Side-chain edits to a minibinder against a bacterial 4Fe-4S ferredoxin-type domain-containing protein

Target sequence: MYDELKNIVLASGPSAFGVCEVEELRPHFDALPMDQTEGLSHAISIGAPVSAAVLKGCIIGPTRHYLHNYRMTNWTLDLTAAKLSIAIQNRGFSALPIPASQIVDWEKQTAHLSHKMVAIRAGMGWIGRNNLLVHPEYGSKIRLATILTDMPLEADRPLEQDCGECRKCIDVCPVKAISDSHTDWNKAACLEKLKYFAKVHNVGQYICGLCVKVCQP

Starting minibinder, 88 residues: GRMRTLKRIRRAAEDGFLDAETTLAALQQLRAGNSAAAEALLAGYDDGDYYDDDEDDDDNDEVINAEADEYMHLARLAIKNDKEAANQ

Backbone model:
């Protein structure tokens, strides 16, 4: 089933796929009702790259072109998650697709679950200095979605990689929110800048692009 | 005023009308008090899709200079990082 599900995902557009077991991730399920996630033993992580060419235009902040590419990439992930969920259900299992773009607790920057934490456990990358997923090929130029299921699947293993000596994201952050360790990431400073961008750069959404643009392993 | 020119530079960069080097040049002219030269670098740019809500702070040089300085810093980093990416 692993390869069959992976082939559905790759045929639908996303280019990253991994699986992890859910039990160790449950502390990161901030806004999901317990009765929706009970019995769902596995998480499927899927990823699709945003365009590096579009990100090149992010000079002093996000652009409307990046906003459009960001949204269309999320739509591609959401459509893929729906297709995968249908395939899982047709095989007699449960599937809970989690939207790629989700914010249910503004103050905590939390959603139904952390796609980043699922992706890390599913072997899709590591947590970079910028507190984002860093994929070995795409860097942080990747959008993520998750599907929870009770289908028994082989689980992938976390990667044993990190940012090494790269610090480009620290240098480019307009509010110096990024430090050597992701645990020192200044969430409040980043969020205030995202609010500024949403209003002043007319993107209407909390995106930046500056640290993402420079993140290339 | 100068605030209007700053907003147009930001919008032009946001819309992809300016590259990083031209964005920096326009900001440098604005920062030097040469708004006419900055506007010359924006010749042909139409920002008609943006709302203009600048009912205050149009001539607040401290605010304009601070924002221009931040944008110049970011543009310099973009130029540096674009050159490094081309060498990879």
């Amino acid at each position: 089933m692993y390869d069959e599900l992976k082939n559905i995902v790759l045929a639908s557009g996303p280019s990253a796929f991994g699986v992890c077991e859910v039990e160790e991730l449950r502390p990161h399920f901030d806004a999901l009702p317990m009765d929706q996630t009970e019995g769902l033993s596995h998480a499927i992580s899927i990823g699709a790259p945003v365009s590096a060419a579009v990100l090149k235009g992010c000079i002093i902040g996000p652009t409307r072109h990046y906003l459009h590419n960001y949204r269309m990439t999320n739509w591609t992930l959401d459509l893929t998650a729906a297709k995968l969920s249908i395939a899982i259900q047709n095989r007699g299992f449960s599937a809970l697709p989690i939207p790629a773009s989700q914010i249910v607790d503004w103050e905590k920057q939390t959603a139904h679950l952390s796609h980043k934490m699922v992706a890390i456990r599913a072997g899709m990358g590591w947590i970079g200095r910028n507190n984002l997923l860093v994929h070995p090929e795409y860097g942080s130029k990747i959008r993520l979605a998750t599907i929870l299921t009770d289908m028994p699947l082989e689980a992938d293993r976390p990667l044993e990689q990190d940012c090494g000596e790269c610090r480009k994201c620290i240098d480019v952050c307009p509010v110096k929110a990024i430090s050597d360790s992701h645990t020192d990431w200044n969430k409040a400073a980043c969020l205030e800048k995202l609010k500024y961008f949403a209003k002043v750069h007319n993107v209407g959404q909390y995106i930046c692009g500056l640290c993402v643009k420079v993140c290339q392993p | 005023g100068r605030m209007r020119t700053l907003k147009r530079i930001r919008r032009a960069a946001e819309d992809g009308f300016l590259d990083a080097e031209t964005t920096l040049a326009a900001l440098q002219q604005l920062r030097a008090g040469n708004s006419a030269a900055a506007e010359a670098l924006l010749a042909g740019y139409d920002d008609g899709d943006y709302y203009d809500d600048d009912e205050d702070d149009d001539d607040n040089d401290e605010v304009i200079n601070a924002e221009a300085d931040e944008y110049m810093h970011l543009a310099r980093l973009a130029i540096k990082n674009d050159k490094e990416a081309a060498n990879q």

The site on this 4Fe-4S ferredoxin-type domain-containing protein combines a loop carrying I59 and I60 with several helical segments. Nonpolar target residues such as P174, L210 and V214 lie among the positively charged R64, K193 and K213. The binder meets this surface mainly through helices 1 and 4, with a smaller contribution from helix 2. All structures and outcomes here are computed predictions about the interface, not measurements. Each round makes an edit to the best design so far, called the reference.

Round 1. A75L enlarges an alanine in binder helix 4 that only grazes target I59 and I60. I'd call A75L a predicted loser for binding the target. The variant cannot be placed with confidence, so there are no new contacts to read. Leucine suits isoleucine neighbours chemically, but there may be too little room for it here.

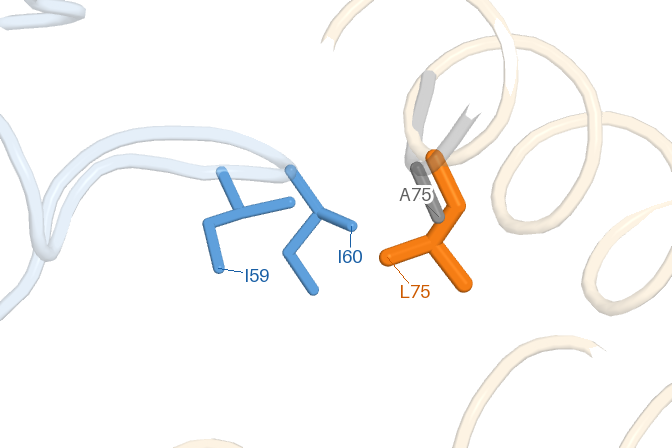
A75L beside target I59 and I60, with the old side chain gray, the new one orange and target residues blue. Here and below, any dashes link polar atoms that lie close in one sampled model; the description keeps to bonds found in a majority of the models.

Round 2. D15E lengthens the aspartate in binder helix 1 that forms a salt bridge with target R64. The computed effect is unfavorable for binding. No reliable bound arrangement emerges. Since the negative charge is preserved, the length or geometry of aspartate may matter.

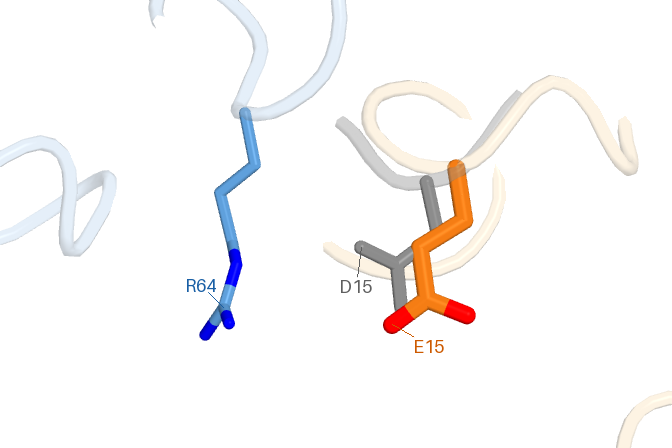
D15E shown with target R64.

Round 3. R10Y replaces an arginine in binder helix 1 that rests against target I60, V200 and H201. Honestly, the R10Y mutant looks like a step backward in the prediction. Its position on the target is uncertain, so the cause is a guess: a rigid ring may not fit where the flexible arginine does.

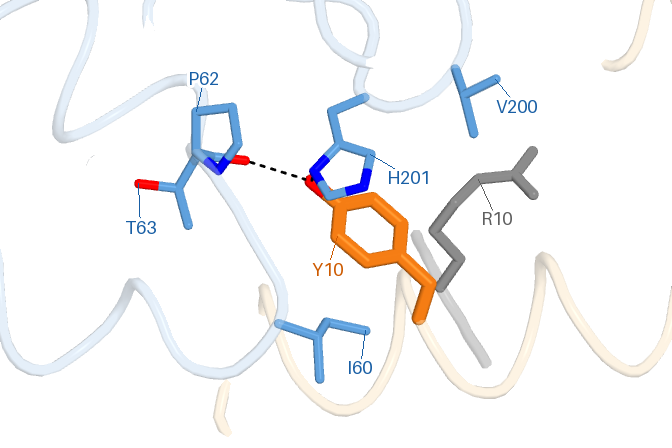
R10Y among target I60, P62, T63, V200 and H201.

Round 4. A78Y puts a ring on binder helix 4, where alanine lightly brushes target I59 and K213. As modelled, the variant looks like neither a better nor a worse binder than the reference, and it is not kept. Y78 lies against target C58, I59 and K213 and hydrogen-bonds to the backbone of K56. The cost of accommodating the ring may offset these added contacts.

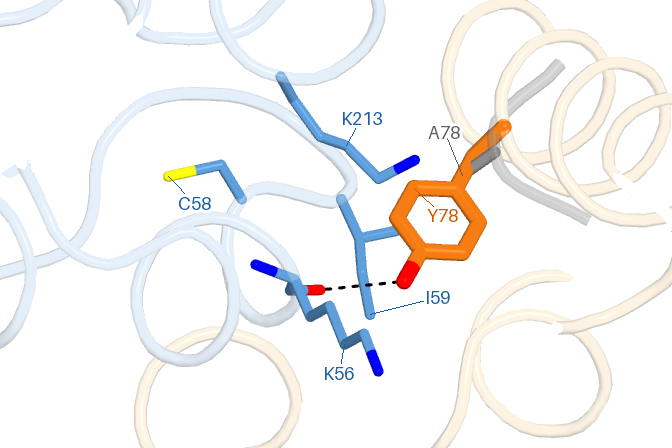
A78Y with target K56, C58, I59 and K213.

Round 5. A20F enlarges the alanine in binder helix 2 that sits against target I59. I'd call A20F a loser for predicted binding. The modelled complex is too uncertain to assign contacts to F20. Possibly a methyl group already fills the available space.

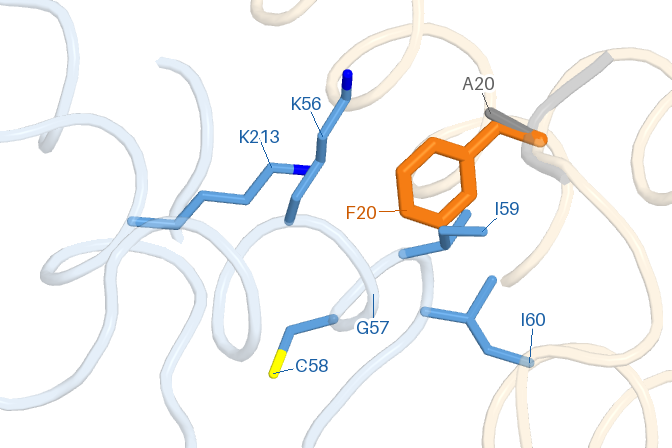
A20F laid onto the reference pose, with target K56, G57, C58, I59, I60 and K213.

Round 6. N81Y changes an asparagine in binder helix 4 that touches target V214. The predicted effect is strongly favorable for binding, and this variant becomes the reference. Y81 keeps the contact with target V214, extends across K168, D171 and V172, and hydrogen-bonds to D171. Binder D82 also gains contact with target K56. The ring probably covers surface that asparagine cannot reach, while its hydroxyl offers a partner for the target aspartate.

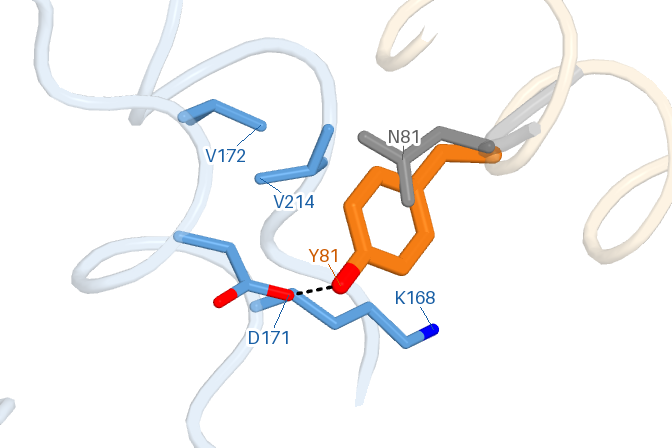
N81Y with target K168, D171, V172 and V214.

Round 7. A13V adds two methyl groups to an alanine in binder helix 1 that contacts target I60. The A13V mutant looks like an improvement in the model and is carried forward with N81Y. V13 touches both target I59 and I60. A modest increase in nonpolar bulk likely buries more of this hydrophobic loop.

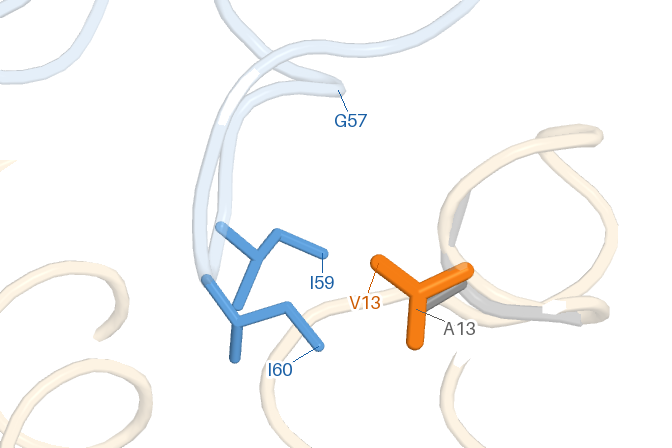
A13V beside target G57, I59 and I60.

Round 8. Y81W exchanges the binder tyrosine that lies across target K168, D171, V172 and V214 and hydrogen-bonds to D171. The variant is predicted to be a worse binder than the reference. W81 touches the same residues but lacks the hydrogen bond. Along binder helix 4, E70 gains target P174, H73 bonds to the backbone of target D171, L74 trades target P174 for V172, and A78 loses target I59. The gains apparently fail to repay the missing bond and the disturbed packing.

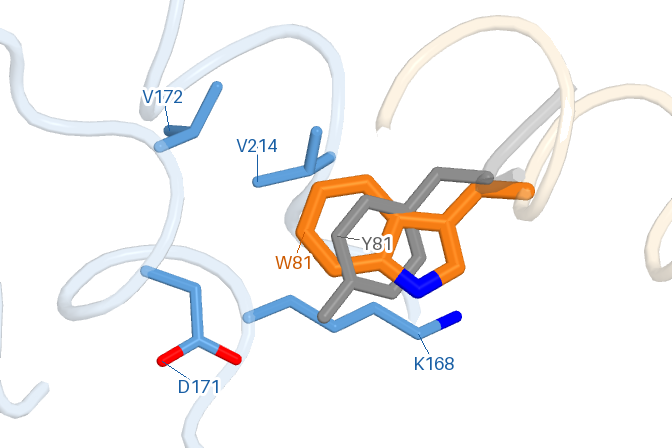
Y81W with target K168, D171, V172 and V214.

Round 9. A20I places a branched side chain in binder helix 2, where alanine meets target I59. I'd call A20I a loser for binding in the model. I20 still touches target I59, but binder A78 loses that same partner, and binder D82 loses both its contact with target K56 and its salt bridge to K213. Taken with A20F, this suggests that bulk here nudges the binder away from neighbouring contacts.

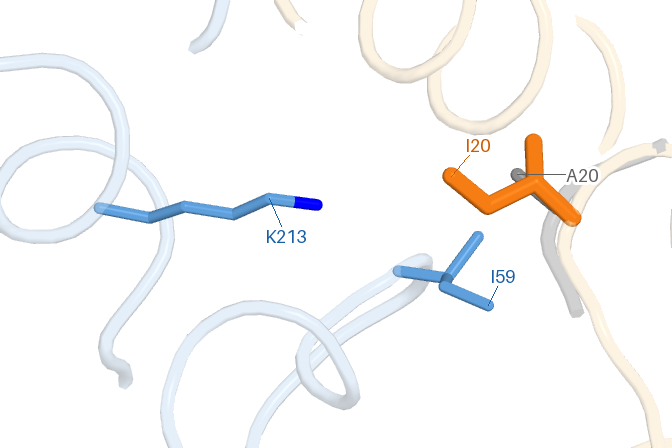
A20I with target I59 and K213.

Round 10. E14F replaces a glutamate in binder helix 1 that leans on target H201. The computed effect is neutral for binding, so the reference stands. F14 contacts target I60, G61, P62, F197, V200 and H201, and its backbone hydrogen-bonds to that of R64. Binder R10 gains a hydrogen bond to target Y196 and loses contact with H201. The contacts do not explain why so much added packing brings no clear benefit.

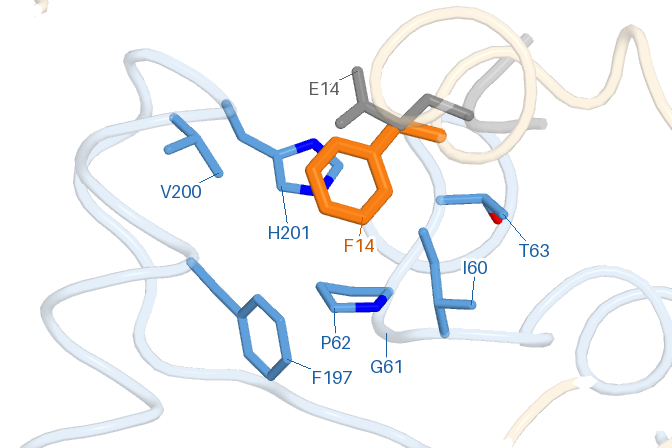
E14F among target I60, G61, P62, T63, F197, V200 and H201.

Round 11. E14R reverses the charge of the same binder glutamate beside target H201. Honestly, the E14R mutant looks like an improvement in predicted binding, and it joins A13V/N81Y in the reference. R14 lies against target R64 and V203, hydrogen-bonds to the backbone of H201, and makes a backbone-to-backbone bond with R64. F14 also makes that last bond, so the H201 bond and the new packing are likelier sources of the gain. They seem to outweigh any repulsion between the two nearby arginines.

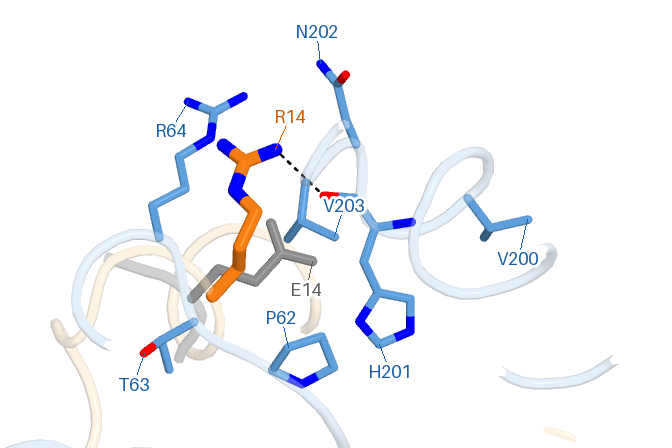
E14R among target P62, T63, R64, V200, H201, N202 and V203.

Round 12. D15Q removes the charge from the aspartate in binder helix 1, which now has only marginal contact with target R64. The variant looks like a worse binder than the reference by computation. Q15 finds no consistent partner on the target, and binder R14 shifts its packing from target V203 to H201. Aspartate may help balance the neighbouring arginines, though D15E suggests that charge alone is not enough.

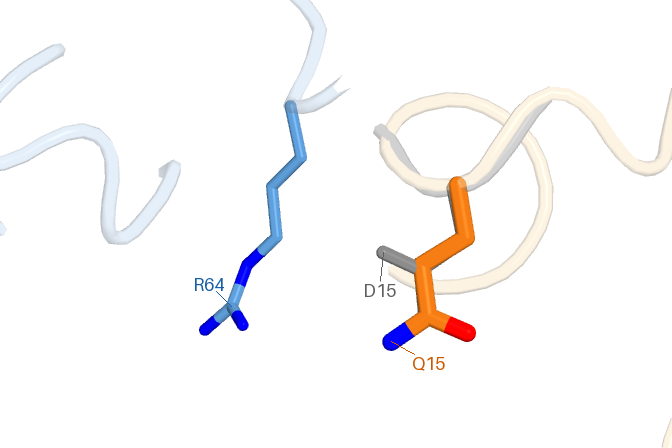
D15Q shown with target R64.

Round 13. Y81W is now made with E14R present, again replacing the binder tyrosine that spans target K168, D171, V172 and V214 and bonds to D171. I'd call Y81W a predicted loser for binding here too. W81 retains only target K168 and V214. As before, binder L74 moves from target P174 to V172, and binder A78 loses target I59. The repeat supports the inference that tyrosine's shape and hydroxyl fit this patch better than the larger indole.

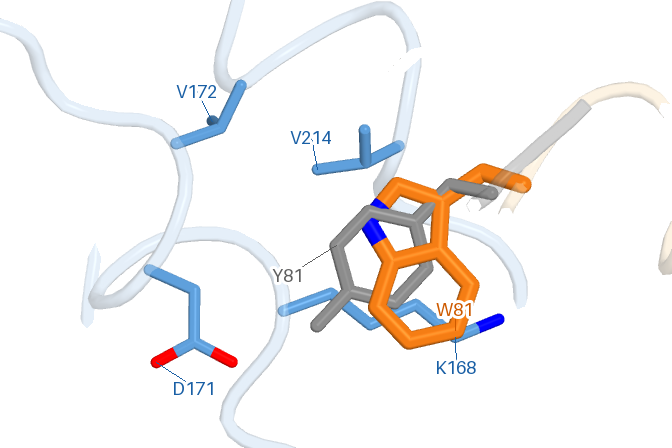
Y81W beside target K168, D171, V172 and V214.

Round 14. L74Y alters a leucine in binder helix 4 that nestles among target I60, P174 and L210. The modelled effect is unfavorable for binding. Y74 keeps target I60 and P174 and adds a hydrogen bond to the P174 backbone, but no longer touches L210. The polar bond probably cannot replace leucine's fit in this nonpolar cluster.

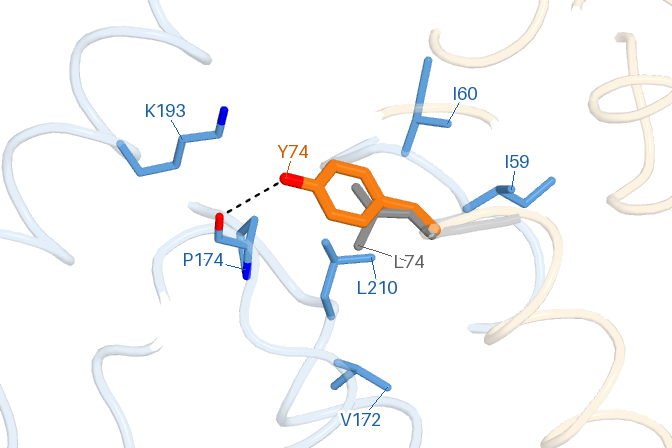
L74Y among target I59, I60, V172, P174, K193 and L210.

Round 15. A78Q introduces a longer, polar side chain in binder helix 4, where alanine now rests on target I59. The A78Q mutant looks like a step backward in the prediction. Q78 keeps target I59 and both touches and hydrogen-bonds to K213, so the contacts alone do not explain the result. Stripping water from an amide beside isoleucine may cost more than the bond returns.

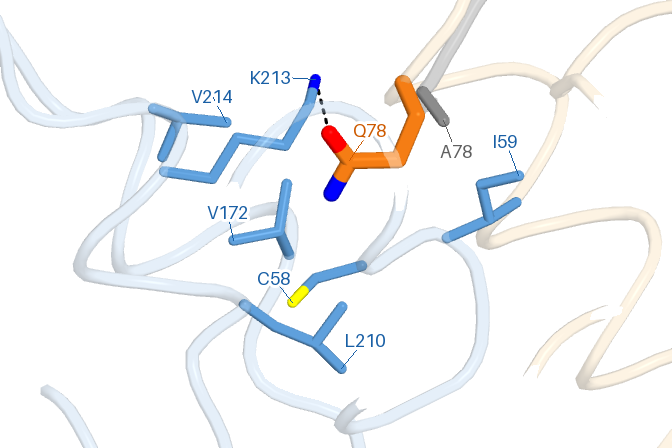
A78Q with target C58, I59, V172, L210, K213 and V214.

The best design in the series is A13V/E14R/N81Y. Its predicted binding ranks far above that of the start, and its interface is modelled with confidence.

Final sequence: GRMRTLKRIRRAVRDGFLDAETTLAALQQLRAGNSAAAEALLAGYDDGDYYDDDEDDDDNDEVINAEADEYMHLARLAIKYDKEAANQ

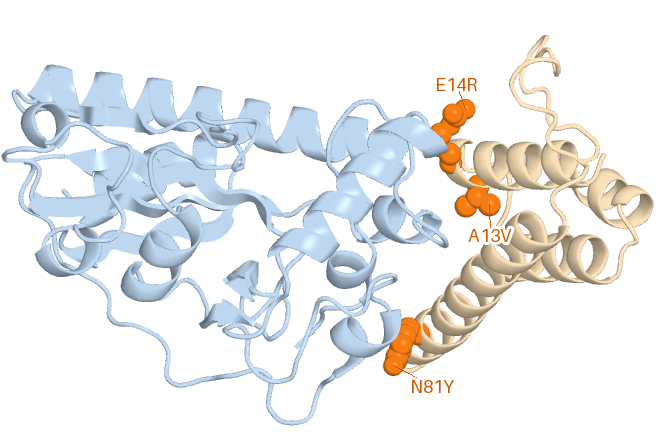
The whole final complex, with the target pale blue, the binder pale orange and the side chains changed by A13V/E14R/N81Y as orange spheres.

The predictions favor a binder that surrounds target I59 and I60 with closely fitting nonpolar side chains: valine at binder position 13, alanine at 20, and leucine at 74, which also reaches target P174 and L210. They favor tyrosine at binder position 81, the largest gain, to cover the patch around target D171 and hydrogen-bond to it. In binder helix 1, they prefer arginine at 14 to reach the backbone of target H201, with R10 and D15 retained.

The modelled interface also includes salt bridges from binder E70 and D82 to target K193 and K213, respectively, and binder Y71 against target I60 with a hydrogen bond to Y196. These binder positions are not varied, so their preferences remain untested.

The predictions argue against extra bulk at binder positions 20 and 75, tyrosine at 10 or 74, glutamate or glutamine at 15, glutamine at 78 and tryptophan at 81. Aromatic rings at 14 and 78 add contacts without a clear predicted gain. Larger side chains appear most useful where they match the local chemistry and leave the neighbouring packing intact.